Interviewer: The target is a PIN domain-containing protein from Rhodocyclales, with this sequence: MTARLVLDTNTVLALWMFCDPRLAPLRAFIEDGRCSLHGRADALDELRIVLGYPQFRLEPATQALLHETYRVRLSLLPDTPPADAAALPACRDGDDQKFLEIARDAGASHLVTRDKALLKPARHRLVRDRFTVLTPERLVAQLADD

The starting design is a 70-residue minibinder: QESEAQEIFIMNLLEITVHHFLRTRDLKFFKRAFRLLAKSIKNPELYKKVKKIFEKALKEVEEEEEKEAQ

Here is the predicted structure of the unmutated complex.
Amino acid sequence: MTARLVLDTNTVLALWMFCDPRLAPLRAFIEDGRCSLHGRADALDELRIVLGYPQFRLEPATQALLHETYRVRLSLLPDTPPADAAALPACRDGDDQKFLEIARDAGASHLVTRDKALLKPARHRLVRDRFTVLTPERLVAQLADD
Amino acid sequence: QESEAQEIFIMNLLEITVHHFLRTRDLKFFKRAFRLLAKSIKNPELYKKVKKIFEKALKEVEEEEEKEAQ
């Protein structure tokens, strides 16, 4: 079964802006095409905004390049969830809710995040029985077992 | 000119871009990616290095496509 991944914004940054060496196996797994990545236009827009933050000191063309290299890897969902979409628990941070929706609607196997606002609702049976929410470090550990 | 950290980031992004191109052969993406990357490089020696890697990847795909057409 091929893994179907959804990445929150900070995981994308860790993989491709910061290039965290602990995540190298996950980055390679994705770049080698051994899984599919899924997203939605609102999550892509969040990435575009975050890449522009002054503290990252990225040139505009570099921001655009990183965004484009991520975008071409994505299978994009429609902007609007299905009318009969299954219920999800509410995230403490409403801005994170889109990642649960994307994972549900993409039929994700994994939602990869370090954010406790996403990790905590994942314990709920409406999420746990559908897809795994885990840290990128935990997913790296699972890839090593395979 | 670029800091050491910016140079490492640029080279990592180039590696990612090249790897994607070699797998997908998406020429439109690859040419756009090079134009964006080139705009961000201020160091002429870094630019020369990046350009050589870009041209090598183009040549590899062209040679593979020629072999497949035979």

How does it sit on the target?

Designer: It lays two helices against a mostly helical surface. On the first, binder F9 and L13 meet a patch around target L66, while binder H19 and R23 form hydrogen bonds to target E31 and D32. On the second, binder F29, L36 and L37 cover the target stretch from A64 to V72. In the following loop, binder K42 forms a salt bridge with target E59. All these structures are modelled, and the binding effects are computed from them, not measured.

Interviewer: What does L36I do in the binder's second helix?

Designer: Predicted binding is reduced. Leucine rests against target A64 and L65, whereas the isoleucine candidate cannot be placed reliably. Isoleucine branches closer to the backbone, which may suit the helix or this patch less well. The starting design stays.

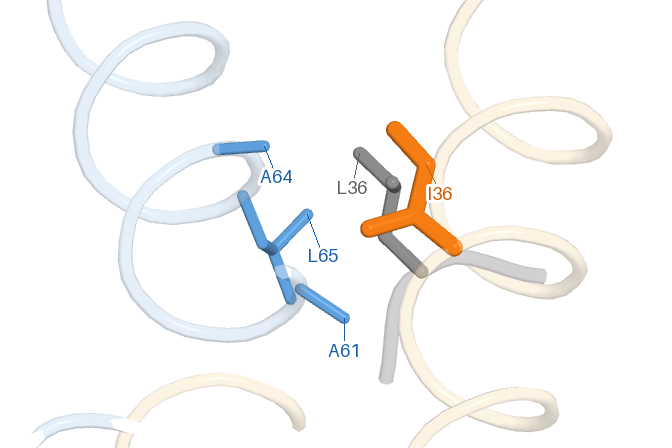
Binder change L36I near target A61, A64 and L65, with the old side chain gray, the new one orange and target residues blue. Throughout, dashed lines are the polar contacts of just the one model drawn; the description keeps to bonds found in a majority of the models.

Interviewer: And S40N, a turn farther along?

Designer: Predicted affinity decreases. Binder S40 makes a hydrogen bond to target T62, and with asparagine the binding arrangement becomes uncertain. The larger side chain may not fit where a small hydroxyl does, so serine is kept.

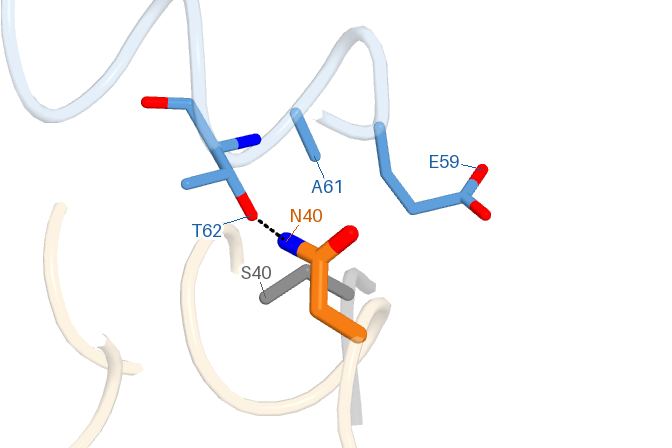
Binder change S40N beside target E59, A61 and T62.

Interviewer: What about N12Y in the first helix?

Designer: Predicted binding is greatly improved. Asparagine touches target C19; tyrosine keeps that contact and adds a hydrogen bond to the backbone of target W16. Binder F9 loses contact with target M17 and L58, as does binder I16 with target W16, but the ring's reach and its new bond seem to outweigh that. This becomes the best design so far, and N12Y is carried forward.

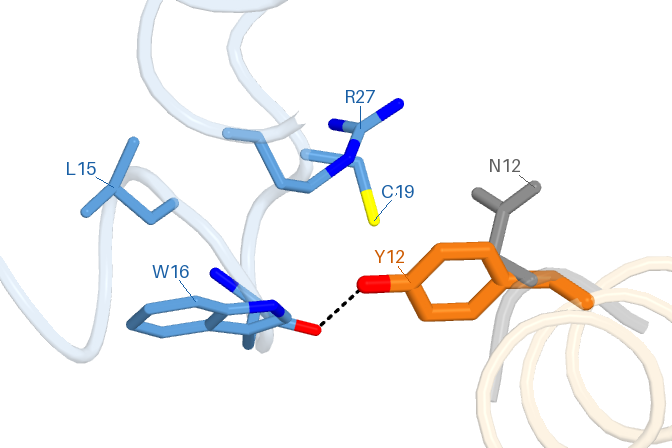
Binder change N12Y among target L15, W16, C19 and R27.

Interviewer: On that background, how does F29K fare?

Designer: Predicted affinity decreases sharply. The binder's phenylalanine lies across target E68, T69 and V72, and the lysine candidate has no dependable placement. Lysine could in principle pair with the glutamate, but a flexible, charged chain probably cannot replace a broad nonpolar ring.

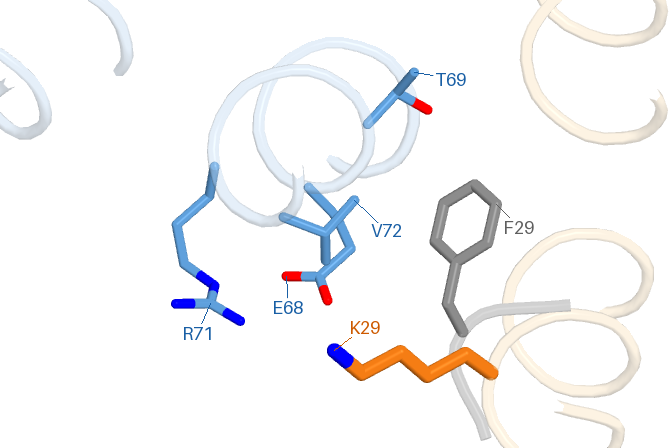
Binder change F29K with target E68, T69, R71 and V72.

Interviewer: What happens with Q6E, near the binder's N-terminus?

Designer: Predicted binding is essentially unchanged. Neither glutamine nor glutamate makes lasting contact with the target, so the added charge apparently has little to act on. The change is not kept.

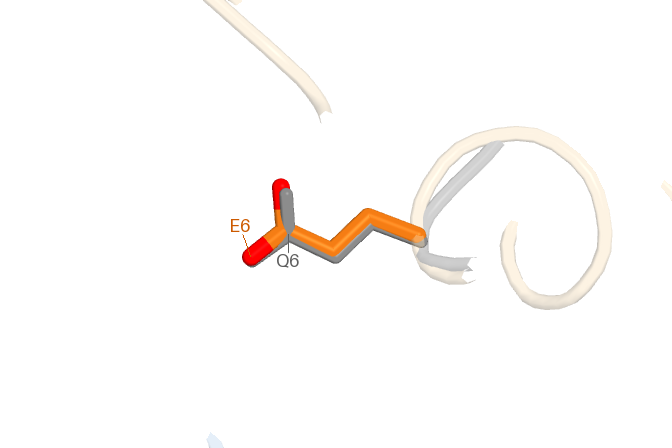
Binder change Q6E, with no target residue close enough to be drawn.

Interviewer: And L13V in the same helix?

Designer: There is a large decrease in predicted affinity. Binder L13 nestles against target L65 and L66, while valine leaves the complex poorly defined. Being shorter and less suited to helices, valine may fail to fill this hydrophobic spot.

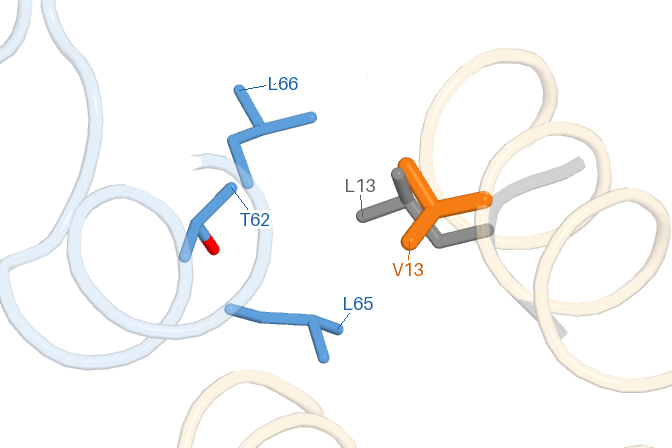
Binder change L13V near target T62, L65 and L66.

Interviewer: How does H19R compare with the best design so far?

Designer: Predicted binding is strongly reduced. Binder H19 lies against target E31 and hydrogen-bonds to its backbone and to target D32. Arginine trades these for a salt bridge with E31, and binder Y12 loses its bond to target W16. Opposite charge alone seems a poor substitute for well-placed hydrogen bonds.

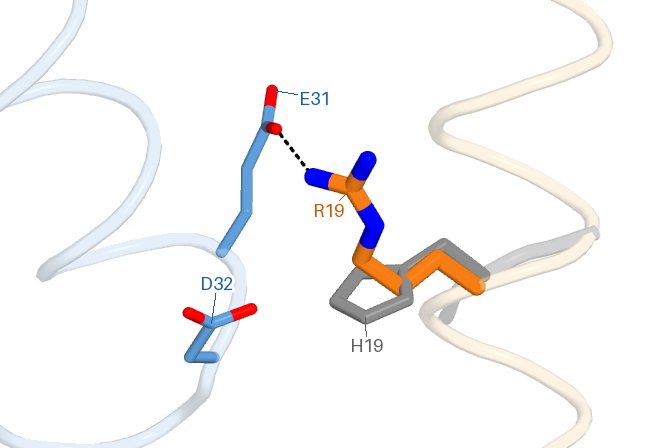
Binder change H19R beside target E31 and D32.

Interviewer: What does R32N do in the second helix?

Designer: Predicted affinity stays about the same. Binder R32 leans on target E68 and forms a salt bridge with it, whereas asparagine only grazes it. That suggests the salt bridge is dispensable, at least with asparagine here. With nothing gained, arginine stays.

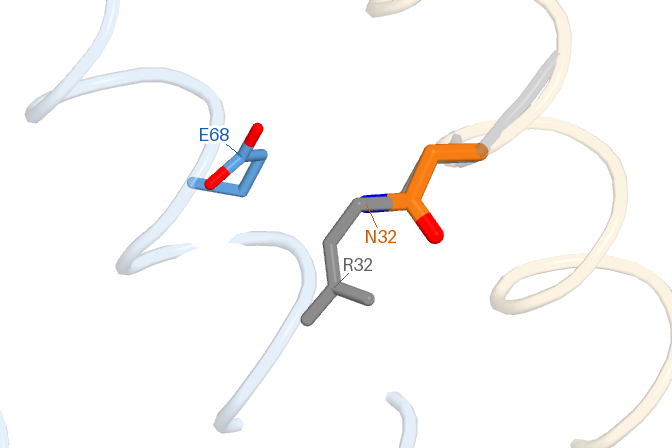
Binder change R32N next to target E68.

Interviewer: F9Y adds a hydroxyl to a binder ring. What follows?

Designer: Predicted binding is reduced. Phenylalanine contacts target T62 and L66, but tyrosine keeps only T62. Binder Y12 also loses its bond to target W16, and binder H20 its contact with target R73. The hydroxyl may be hard to accommodate in this largely nonpolar spot, nudging the first helix.

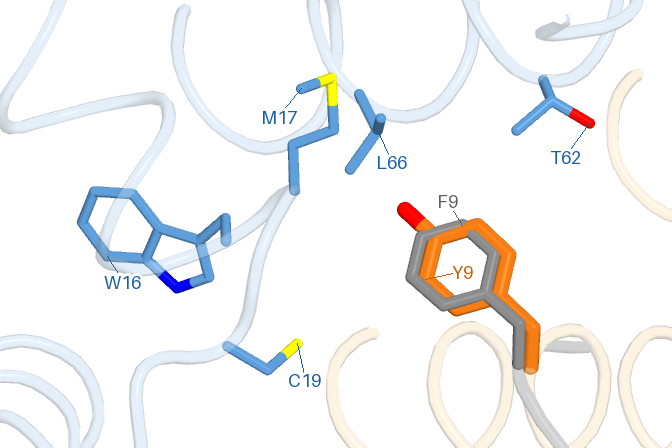
Binder change F9Y among target W16, M17, C19, T62 and L66.

Interviewer: And R23I, farther along that helix?

Designer: Predicted affinity decreases steeply. Binder R23 hydrogen-bonds to the backbone of target E31 and touches target D32 and G33. Isoleucine retains only the D32 contact. Its side chain is shorter and cannot donate a hydrogen bond, which probably accounts for the loss.

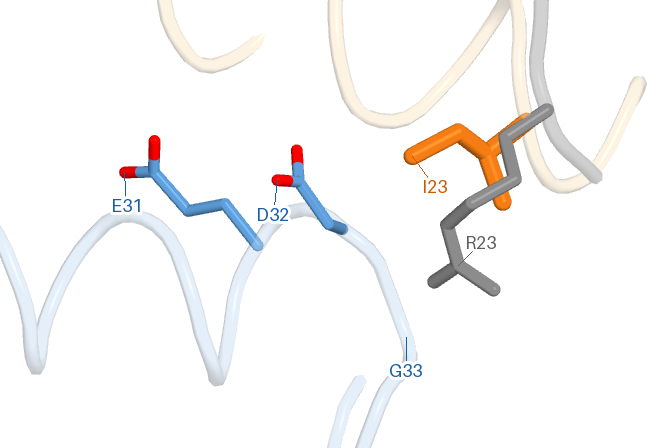
Binder change R23I near target E31, D32 and G33.

Interviewer: Returning to binder position 32, what about R32A?

Designer: Predicted binding is greatly reduced. Arginine's pairing with target E68 is gone, and the candidate has no trustworthy bound arrangement. Since asparagine also gives up that salt bridge without a penalty, the contacts do not explain this result.

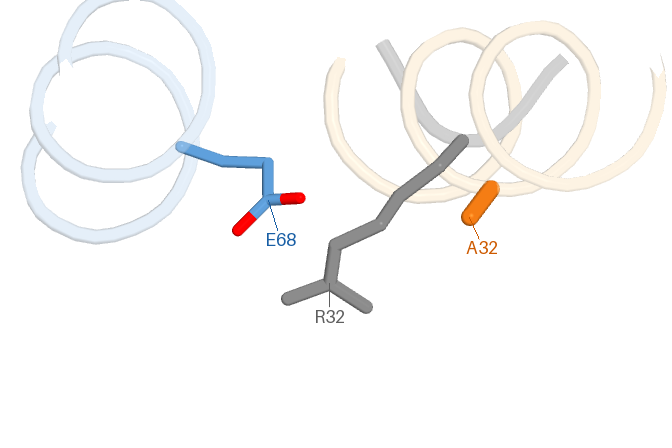
Binder change R32A next to target E68.

Interviewer: How does F29L turn out?

Designer: It brings a large decrease in predicted affinity. As with lysine, removing the ring that covers target E68, T69 and V72 leaves the binder's placement uncertain. Leucine is nonpolar, so together these candidates suggest that the ring's size and flat shape matter beyond simple hydrophobicity.

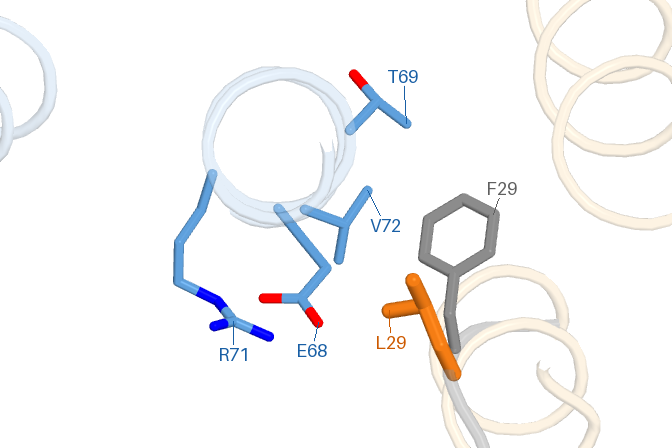
Binder change F29L, laid onto the earlier design's pose, with target E68, T69, R71 and V72.

Interviewer: What does H19Y do?

Designer: Predicted binding is much reduced. Tyrosine still rests on target E31 and hydrogen-bonds to target D32, but the bond to the E31 backbone disappears, and binder H20 parts from target R73. Arginine at position 19 loses that same backbone bond, which points to it as a likely reason histidine is preferred.

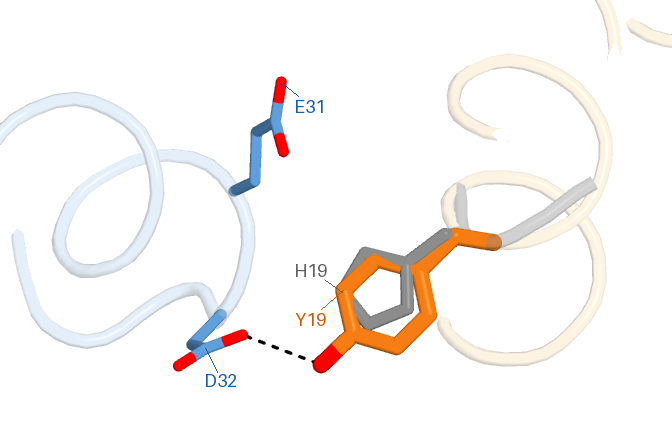
Binder change H19Y beside target E31 and D32.

Interviewer: And S40D?

Designer: Predicted affinity decreases markedly. Serine's hydrogen bond to target T62 gives way to a negative charge close to target E59. Binder Y12 loses its bond to target W16, and binder H20 its contact with target R73. Aspartate and asparagine may both be too bulky here, with charge repulsion adding to aspartate's cost.

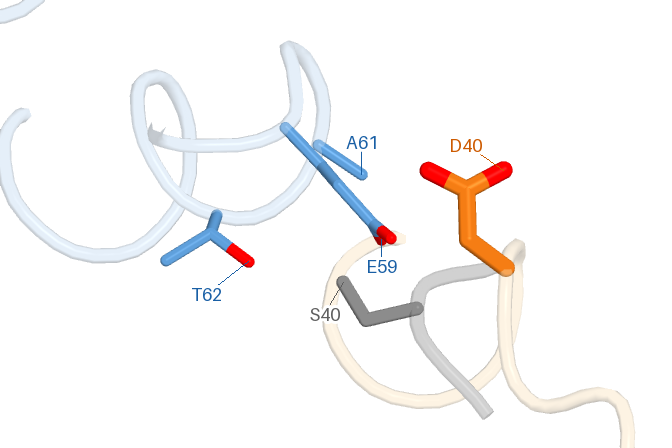
Binder change S40D near target E59, A61 and T62.

Interviewer: A33W puts a large ring on the second helix. What is the result?

Designer: Predicted binding is sharply reduced. Alanine only brushes target L65, while tryptophan presses on target L65 and E68 and hydrogen-bonds to T69. Elsewhere, binder F9 gains target C19, and binder Y12 touches and bonds to target R27 while losing its bond to W16. Binder F29 comes away from target E68 and T69. The bulk seems to wedge the interface into a poorer arrangement despite the new contacts.

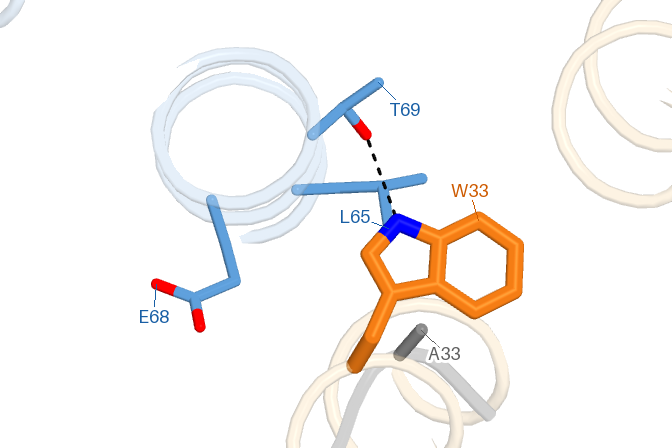
Binder change A33W with target L65, E68 and T69.

Interviewer: What about E4P, at the start of the binder's first helix?

Designer: Predicted affinity increases. Neither residue is in regular contact with the target, so the contacts offer no explanation. Proline is often tolerated in a helix's first turn and might steady it, but that is conjecture. E4P joins N12Y in the best design so far.

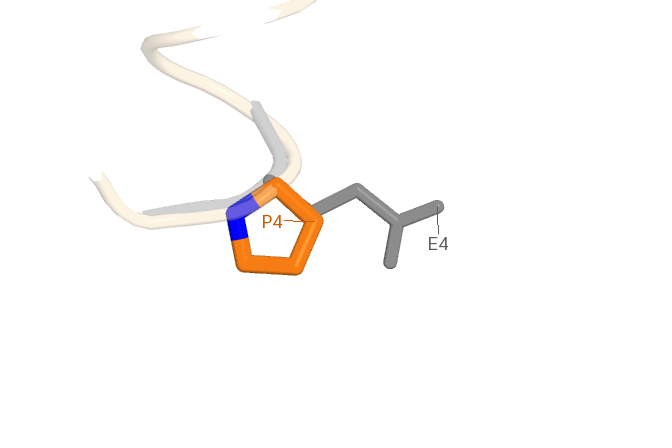
Binder change E4P, with no target residue near enough to be drawn.

Interviewer: From there, how does H20I fare?

Designer: Predicted binding is greatly reduced. Binder H20 sits against target V72 and R73; isoleucine keeps both and adds target T69. The contacts leave the loss unexplained, though histidine's flat, polar ring may suit this spot better than a branched hydrocarbon. Histidine stays.

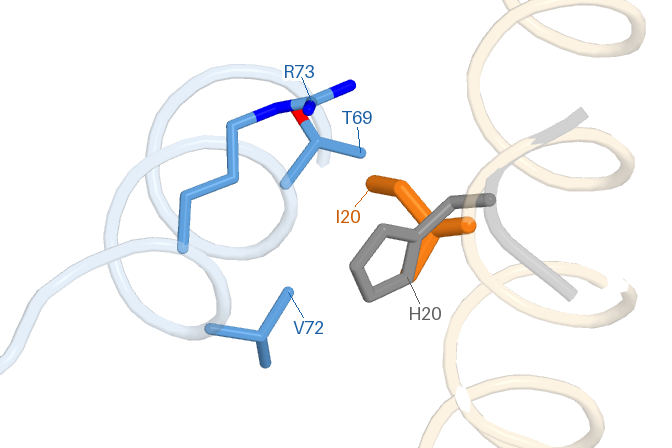
Binder change H20I near target T69, V72 and R73.

Interviewer: Which design is best overall?

Designer: It is E4P/N12Y, whose predicted binding is greatly improved over the start. Its sequence is: QESPAQEIFIMYLLEITVHHFLRTRDLKFFKRAFRLLAKSIKNPELYKKVKKIFEKALKEVEEEEEKEAQ

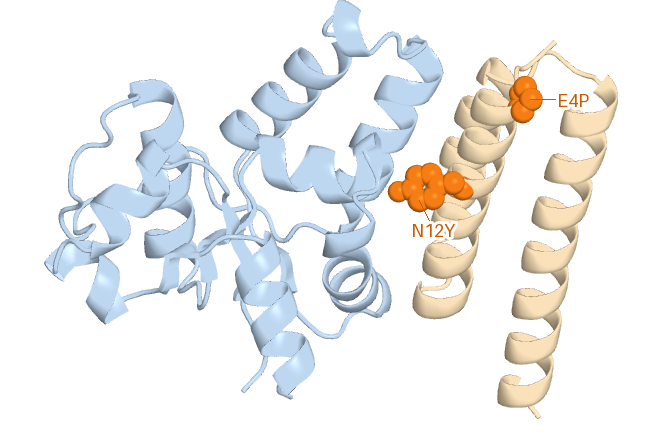
The whole E4P/N12Y complex, with the target pale blue, the binder pale orange and the changed side chains as orange spheres.

Interviewer: So what does this target want from a binder?

Designer: The predictions favor a closely fitted nonpolar center flanked by hydrogen bonds to the target's backbone. In the center, they favor binder leucines at 13 and 36 around target L65, phenylalanine at 9 beside target T62, and phenylalanine at 29 across target E68, T69 and V72. On the flanks, binder tyrosine at 12 reaches the backbone of target W16, while histidine at 19 and arginine at 23 reach that of target E31.

They also favor histidine at binder position 20, arginine or asparagine over alanine at 32, and proline at 4, away from the interface. Binder positions 33 and 40 do best small, even though the S40 bond to target T62 is not a steady feature of the final model. Binder L37, K39 and K42 meet target L65, A61 and E59 respectively, but no candidate tests them.

The predictions disfavor shortening or rebranching the central leucines, removing the ring at binder position 29, adding a hydroxyl at 9, giving up the backbone hydrogen bonds, and placing a negative charge beside target E59. As A33W and H20I show, extra contacts alone need not raise predicted affinity.